Fitting an antibody to the helices of a histidine kinase domain

A helical surface that mixes acids, amides and small hydrophobic patches poses a chemical problem: a binder has to cover the nonpolar parts while compensating the polar groups it shields from water. The target here is a signal transduction histidine kinase dimerisation/phosphoacceptor domain-containing protein from Pilimelia, possibly just one domain of it, and the binder is an antibody Fv. All structures and binding outcomes below are computed, not measured.

Target sequence: MDDEAARELDRLRREIGHTAHELANVLGIVQNYVAFLAEDLPADPDSPARKDLPPLESATERAIALVQQLQHTVAGVP

Starting design: VH: QVQLQQPGTDLVKPGASVKLSCKASGYVSPYGQIHWVKQRPGQGLEWIGNIFRKNGFINQNEKFKNKATLTVDKSSSTAYMHLSSLTSEDSAVYYCAIRQRRPKYWGQGTTLTVSS VL: DIVMTQSQKFMSTSVGDRVSVTCKASQNVENALAWYQQKPGQSPKALIYSASNRASGVPDRFTGSGSGTDFTLTISDVQSEDLTEYFCEQQNYLPRTFGGGTKLEIK

In silico complex, binder last:
């Protein structure tokens, strides 16, 4: 791999890392408001809104985990 | 409302580790988040990280990734922060706070002194 | 990291006055801004959450306002126990960050 290709690879890693960091921040906001909604909703376990919480929580946690994995990968650490 | 209990002081030697505790009583939301904050004398507040009580999920300040490890024990309503490889820079008051229904409720803090 | 700036580290006031403490975020934090009071030797106490909502048990003389990047904590009819330190915190973005604090002193 020549020097020009190595510099372009490093530039790409930094750009992806920056985007992954921004995405982690946005997902952190989503995570907070999912928790707040769960605290604000009526206790009725049959309400449609309360039934939507578990899938939303799961999807949010999975997305955060994927972004954390991506951040680890692009940091160049084994 | 919710109250958080922390041990008052600890004196440790450089290079050692310490595990700080934060026990919650009163109403504790299943969706509550335990936050840890460092305050050195004459300095501001520095956020270390938080852990969600429901699933143990952690968000942490990169500055503390290799210094602090956060855990929670739901059965005892106690959160823990483990600080490793202590130096004099780690001497501070360490607060825990629970964020539930948006505001934070703070413990009284543990004063950690790292001295040879 | 989002920098939270409280431009005045010290402010002089008298009992009965109206005083405003400011906090500026380096980027938009929507309404995710809290205000804390910290008395010497004590832990912080939440005053305001979500920029303008008083926490439970906080006197009406404490009012939060602003959104986006510019936030204000206003204390009307200052009491002697209010002569202490105030911090802001942005609560949406990682890492969470605090302002440097503003100490209210007797004039």
């Amino acid at each position: 791999m020549d020097d020009e290709a190595a510099r372009e690879l490093d530039r790409l890693r930094r750009e992806i890392g920056h985007t992954a960091h921004e995405l982690a921040n946005v997902l952190g906001i989503v995570q907070n408001y999912v928790a707040f909604l769960a605290e604000d909703l009526p206790a009725d376990p049959d309400s449609p809104a309360r039934k939507d919480l578990p899938p939303l929580e799961s999807a949010t946690e999975r997305a955060i985990a994927l972004v954390q994995q991506l951040q680890h990968t692009v940091a160049g650490v084994p | 409302q919710v109250q958080l209990q922390q041990p008052g002081t600890d004196l440790v030697k450089p290079g050692a580790s310490v595990k700080l505790s934060c026990k919650a009583s009163g109403y504790v939301s299943p969706y509550g988040q335990i936050h840890w904050v460092k305050q050195r004398p004459g300095q501001g507040l520095e956020w270390i990280g938080n852990i969600f009580r429901k699933n143990g999920f952690i968000n942490q300040n990169e500055k503390f990734k290799n210094k602090a490890t956060l855990t929670v024990d739901k059965s005892s309503s106690t959160a823990y922060m483990h600080l490793s490889s202590l130096t004099s820079e780690d001497s501070a008051v360490y607060y825990c706070a629970i964020r539930q229904r948006r505001p934070k409720y703070w413990g009284q803090g543990t004063t950690l002194t790292v001295s040879s | 990291d989002i920098v939270m700036t409280q431009s005045q580290k010290f402010m002089s006031t008298s009992v009965g006055d109206r005083v405003s403490v400011t906090c500026k975020a380096s980027q938009n934090v929507e309404n995710a801004l809290a205000w804390y009071q910290q008395k010497p030797g004590q832990s912080p106490k939440a005053l305001i959450y979500s920029a303008s909502n008083r926490a439970s048990g906080v006197p009406d003389r404490f009012t939060g306002s602003g959104s986006g990047t510019d936030f204000t904590l206003t204390i009307s009819d200052v009491q002697s126990e209010d002569l202490t330190e105030y911090f802001c915190e942005q609560q949406n973005y990682l890492p969470r960050t605090f302002g440097g604090g503003t100490k209210l002193e007797i004039k």

Binder residues carry H: for the heavy chain or L: for the light chain, and target residues have no prefix. Numbering is sequential along each chain, not by an antibody scheme. Each trial makes one or more swaps in the parent, the best design so far.

At the start, H:Arg99, H:Arg101 and H:Arg102 in CDR-H3 face Phe36, Glu39 and Asp40. In CDR-H1, H:Tyr31 lies across Ala35, Ala38 and Glu39. CDR-H2 gathers around Gln31, and CDR-L3 covers Asn25 and Ile29.

1. H:G32S/H:R99L/H:R101G has a strongly negative predicted effect. In the parent, H:Gly32 grazes Glu39, H:Arg99 rests on Phe36, and H:Arg101 hydrogen-bonds to Glu39. The variant cannot be placed reliably on the target. Removing two positive charges beside an acidic patch is a plausible cause, though the three swaps cannot be separated.

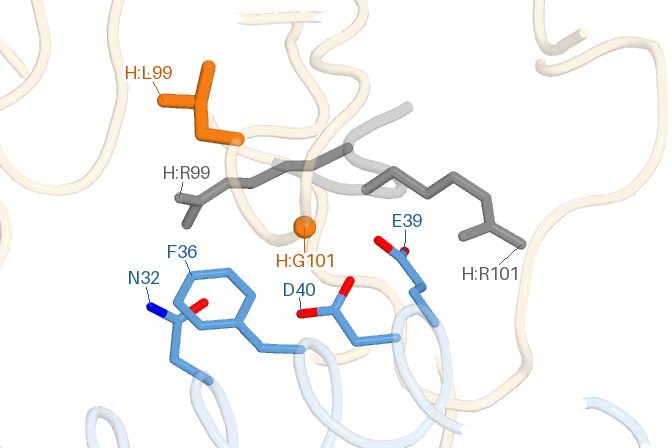
H:R101G and H:R99L near Asn32, Phe36, Glu39 and Asp40, with old side chains gray, new ones orange and target residues blue. These views use one predicted model apiece and draw its polar contacts as dashes; the description keeps to bonds found in a majority of the models.

2. With H:R99L alone, predicted affinity is lower. The arginine lay against Phe36, whereas the shorter leucine finds no lasting contact. The binder shifts, H:Ser29 loses its hydrogen bond to Glu39, and H:Tyr31 moves from Ala35 and Glu39 toward Leu53. A hydrophobic side chain placed near an aromatic ring does not necessarily meet it.

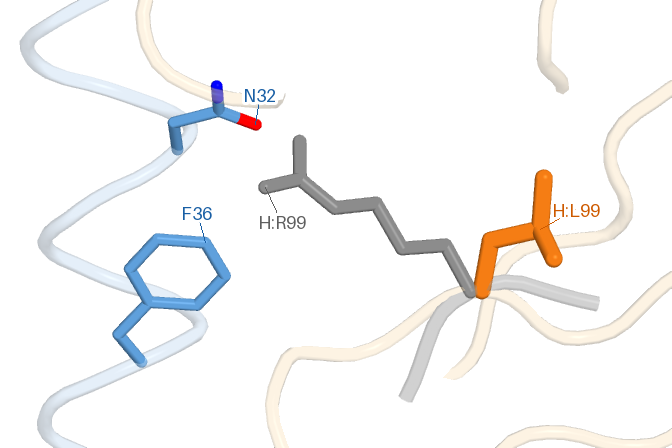
H:R99L beside Asn32 and Phe36.

3. H:I58T/H:R99L/H:R101K lowers predicted affinity. Position H:58 in CDR-H2 only brushes Gln68 with either residue, and H:Leu99 again misses Phe36. In a shifted pose, H:Lys101 keeps a backbone hydrogen bond to Glu39, meets Phe36 and forms a salt bridge with Asp40. These gains apparently fail to offset the losses, which include the contact of H:Arg102 with Phe36.

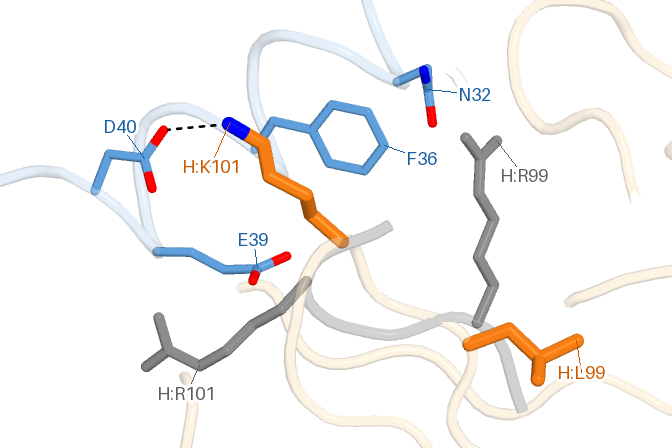
H:R101K and H:R99L with Asn32, Phe36, Glu39 and Asp40.

4. For H:R101K/L:N31S/L:N92A, the predicted effect is positive, and this design becomes the parent. H:Lys101 retains the positive charge and its own backbone hydrogen bond to Glu39. The smaller light-chain residues draw back from Tyr33 and Ile29. As the binder resettles, H:Phe52 gains contact with Gly28 and Asn32, although H:Asn55 and H:Asn59 change hydrogen-bond partners. Better seating of CDR-H2 may explain the gain, but no single swap can be credited.

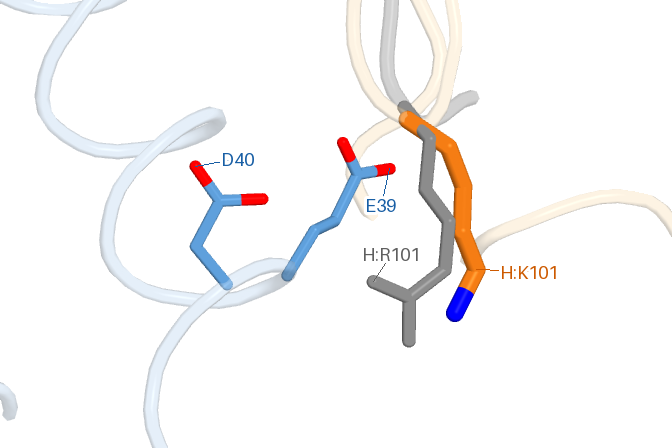
H:R101K next to Glu39 and Asp40.

5. H:Y31M/H:N55Q/H:R102K gives much lower predicted affinity, with no dependable pose. In the parent, H:Tyr31 hydrogen-bonds to Glu57, H:Asn55 bonds to Gln31, and H:Arg102 both leans on Phe36 and pairs with Asp40. The swaps look mild, yet they remove a ring and its hydroxyl, lengthen an amide and replace a flat guanidinium group. Any of these could matter.

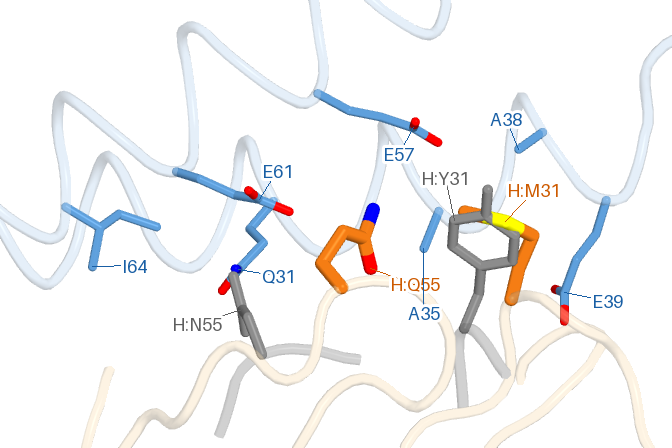
H:Y31M and H:N55Q among Gln31, Ala35, Ala38, Glu39, Glu57 and Glu61.

6. The predicted effect of H:S29H/H:F57S/H:K101N is strongly negative. H:Ser29 and H:Lys101 both held Glu39, while H:Phe57 covered Ala24, Leu27, Gly28 and Ile64. No trustworthy arrangement emerges for the variant. Serine is probably too small and polar for that nonpolar patch, though the two changes around Glu39 may contribute.

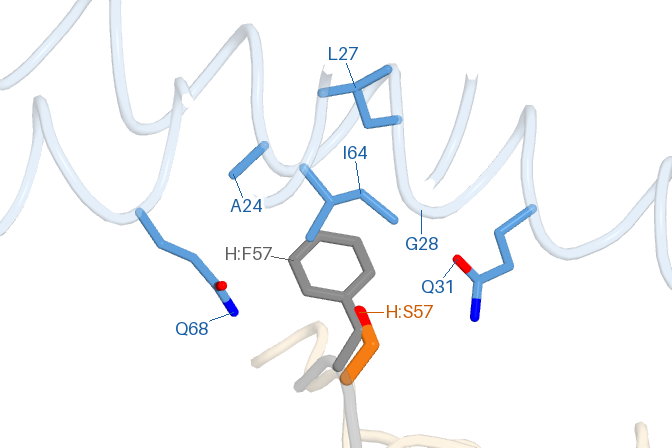
H:F57S laid onto the parent's pose, with Ala24, Leu27, Gly28, Gln31, Ile64 and Gln68.

7. H:N59R makes predicted affinity much lower. This CDR-H2 asparagine hydrogen-bonds to the backbone of Ala24, whereas arginine only skims Gly28 and Gln31. The binder moves, taking H:Phe52 off Gly28 and Asn32, and H:Phe57 off Ala24. The long side chain seems to prevent a close approach to the helix.

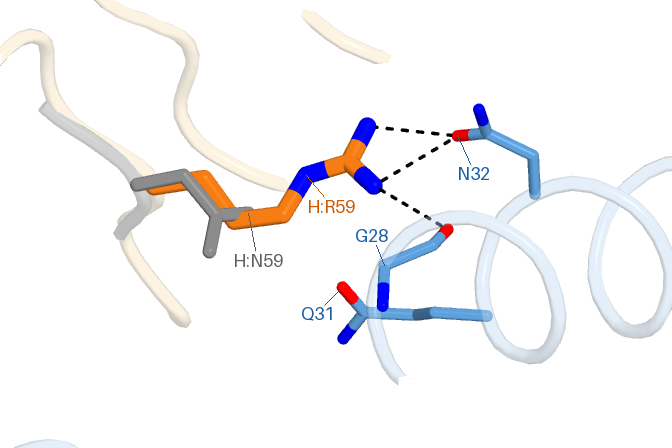
H:N59R near Gly28, Gln31 and Asn32, with the parent laid onto the new pose.

8. H:N55L has a large negative predicted effect. Leucine is close to asparagine in size, but its side chain cannot hydrogen-bond to Gln31, and it lies against the charged Glu61 instead. Nearby, H:Phe52 loses Gly28, H:Phe57 loses Leu27, and H:Asn59 loses its bond to Ala24. The amide probably helps position the whole loop.

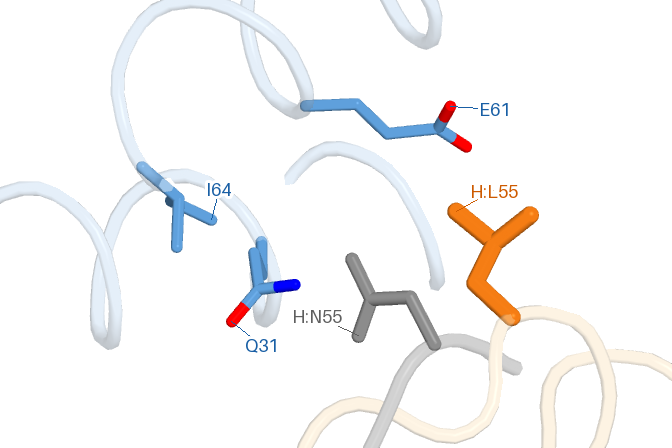
H:N55L with Gln31, Glu61 and Ile64.

9. After H:F52A/H:F57V/H:R102K, predicted affinity is far lower and the pose is unresolved. The two phenylalanines covered the helix from Ala24 to Asn32, including Gly28, where the absence of a side chain lets a ring lie close. Alanine and valine presumably cannot fill that space. The lysine swap may also disturb the contacts with Phe36 and Asp40.

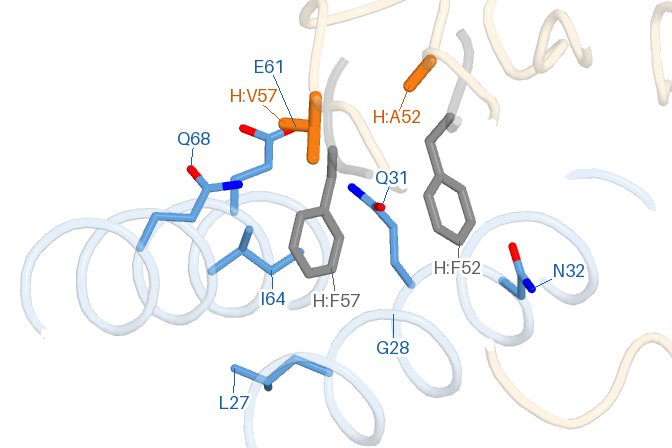
H:F57V and H:F52A facing Leu27, Gly28, Gln31, Asn32 and Ile64.

10. H:S29L/H:F52M/L:Y93I is strongly negative in its predicted effect. The swaps remove the hydroxyl of a serine that bonds to Glu39, the ring over Gly28, Gln31 and Asn32, and a tyrosine in marginal contact with Ile29. The heavy-chain positions seem to have more to lose, but without a reliable pose the cause stays open.

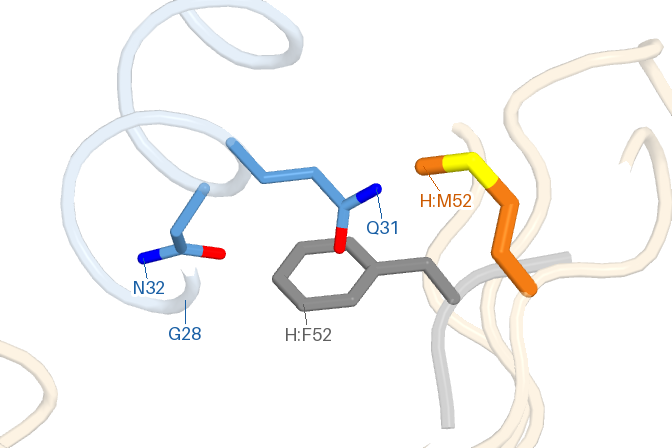
H:F52M beside Gly28, Gln31 and Asn32.

11. With H:Y31G, predicted affinity is much lower. The tyrosine spanned Ala35, Ala38 and Glu39 and hydrogen-bonded to Glu57. Glycine offers no side chain and may also loosen CDR-H1. This one swap leaves the binder without a credible pose, which suggests that the position needs a substantial side chain.

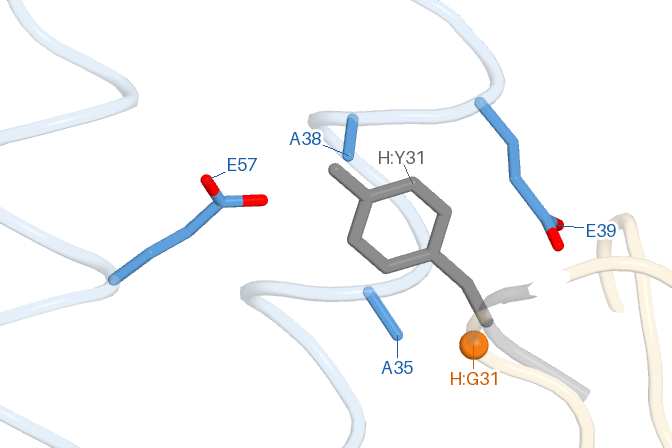
H:Y31G with Ala35, Ala38, Glu39 and Glu57.

12. H:K101E has a strongly negative predicted effect. The backbone hydrogen bond to Glu39 survives, but the packing against that residue goes, and both CDR-H2 phenylalanines lose some of their contacts. A carboxylate near Glu39 and Asp40 is likely to be repelled where lysine was attracted.

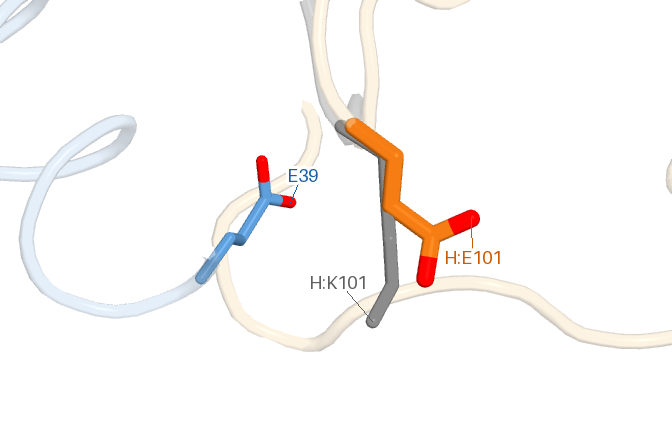
H:K101E next to Glu39.

13. For H:Q33S, predicted affinity is higher, and the swap is carried forward. The CDR-H1 glutamine touched Asn32 and hydrogen-bonded to it, while serine makes no persistent contact and nothing is gained elsewhere. The contacts do not explain this result. One possibility is that confining and desolvating the glutamine cost more than its bond returned.

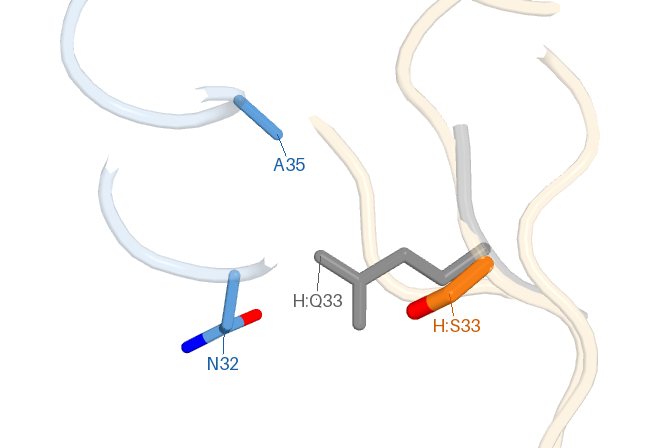
H:Q33S near Asn32 and Ala35.

14. H:R99L, now in the parent carrying H:Ser33, gives much lower predicted affinity. Leucine only grazes Phe36, on which arginine rested. H:Lys101 picks up Phe36 and Asp40, but CDR-H1 loses the hydrogen bonds from H:Ser29 to Glu39 and from H:Tyr31 to Glu57. As in trial 2, the swap appears to unsettle the neighboring loop.

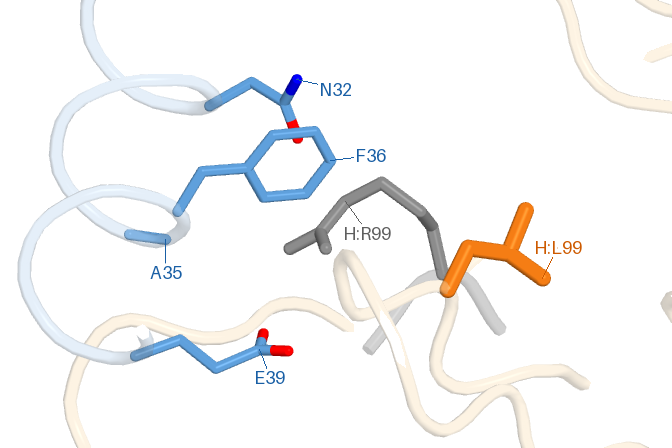
H:R99L with Asn32, Ala35, Phe36 and Glu39.

15. The predicted effect of H:N59L/L:L94F/L:P95E is negative. H:Leu59 meets Gly28 but gives up the bond to Ala24. L:Leu94 covered Asn25, Gly28 and Ile29 and bonded to Asn25 through its backbone, whereas phenylalanine lies against His21 and Asn25 without that bond. L:Glu95 loses proline's faint contact with Asn25. Trading hydrogen bonds for nonpolar contact may be the cost here.

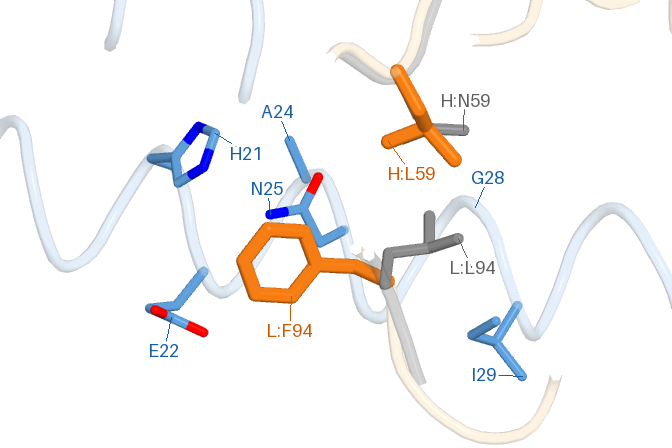
L:L94F and H:N59L among His21, Ala24, Asn25, Gly28 and Ile29.

16. L:P95I leaves predicted affinity far lower. Proline scarcely reaches Asn25 and isoleucine has no stable contact, so direct interactions explain little. The pose changes, however: H:Tyr31 loses its bond to Glu57, and H:Phe52 leaves Gly28 and Asn32. Proline restricts the backbone and probably holds CDR-L3 in a shape that supports the wider interface.

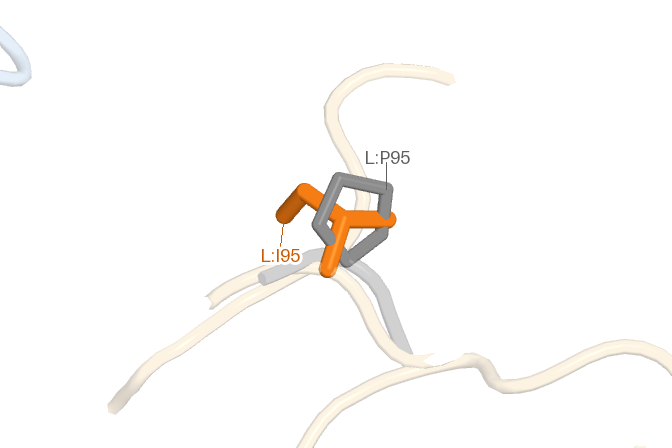
L:P95I with the parent laid onto the new pose and no target residue close enough to draw.

17. H:R99L/L:A92N/L:R96M results in lower predicted affinity. This time H:Leu99 does settle against Asn32 and Phe36, while L:Asn92 and L:Met96 touch the target only lightly, as their predecessors did. H:Tyr31 again loses its contact with Glu39 and its bond to Glu57. Reaching Phe36 seems insufficient when CDR-H1 is disturbed.

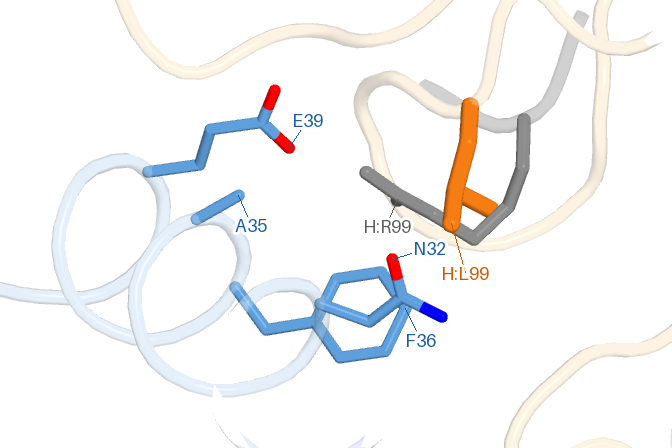
H:R99L facing Asn32, Ala35, Phe36 and Glu39.

18. H:Y31R/H:R99V/H:P103V has a positive predicted effect, and all three swaps are kept. H:Arg31 still covers Ala35 and Ala38 and replaces the hydrogen bond to Glu57 with a salt bridge. H:Val99 maintains contact with Phe36, and H:Val103, like the proline before it, has no regular contact with the target. Elsewhere, H:Lys54 pairs with Glu61, the L:Gln91 backbone bonds to Tyr33 and L:Arg96 bonds to Asn32, while L:Leu94 leaves Gly28. Better charge pairing may drive the gain, but no swap is tested alone.

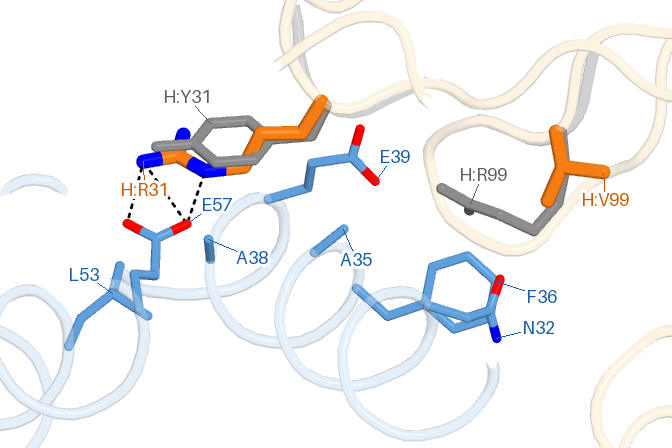
H:Y31R and H:R99V with Ala35, Phe36, Ala38, Glu39 and Glu57.

The design from trial 18 is the best overall, with predicted affinity far higher than at the start and a confidently modelled interface. It carries H:Y31R/H:Q33S/H:R99V/H:R101K/H:P103V/L:N31S/L:N92A.

Final design: VH: QVQLQQPGTDLVKPGASVKLSCKASGYVSPRGSIHWVKQRPGQGLEWIGNIFRKNGFINQNEKFKNKATLTVDKSSSTAYMHLSSLTSEDSAVYYCAIVQKRVKYWGQGTTLTVSS VL: DIVMTQSQKFMSTSVGDRVSVTCKASQNVESALAWYQQKPGQSPKALIYSASNRASGVPDRFTGSGSGTDFTLTISDVQSEDLTEYFCEQQAYLPRTFGGGTKLEIK

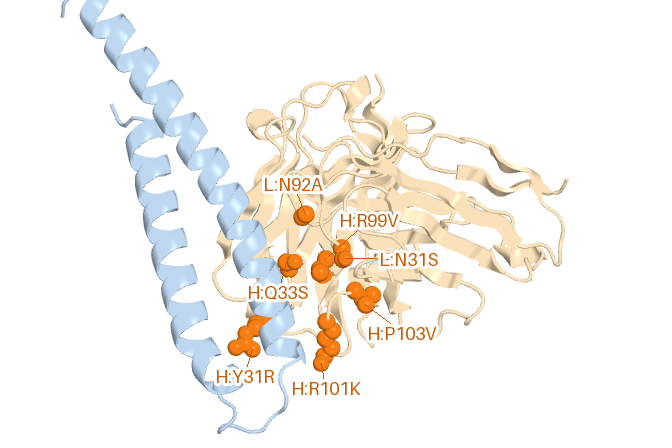
The final complex, with the target pale blue, the binder pale orange and side chains that differ from the start as orange spheres.

Against this target, the predictions favor positive side chains along the acidic residues: H:Arg31 at Glu57, H:Lys54 at Glu61, H:Lys101 beside Glu39 and H:Arg102 at Asp40. Position H:31 does best with a side chain that both covers Ala35 and Ala38 and offers Glu57 a polar tip. Phe36 is covered by H:Arg102 together with arginine or valine at H:99.

Around Gly28, they favor aromatic rings at H:52 and H:57, supported by short amides at H:55 and H:59 that bond to Gln31 and Ala24. H:Ser29, H:Glu62, L:Gln91, L:Leu94 and L:Arg96 add hydrogen bonds to Glu39, His21, Tyr33, Asn25 and Asn32, respectively. Serine at H:33 and proline at L:95 are preferred despite making little or no contact.

The clearest things to avoid, each lowering predicted affinity on its own, are leucine at H:99 or H:55, glutamate at H:101, arginine at H:59, glycine at H:31 and isoleucine at L:95. Replacing the CDR-H2 rings also looks unfavorable, although that evidence comes only from combined swaps.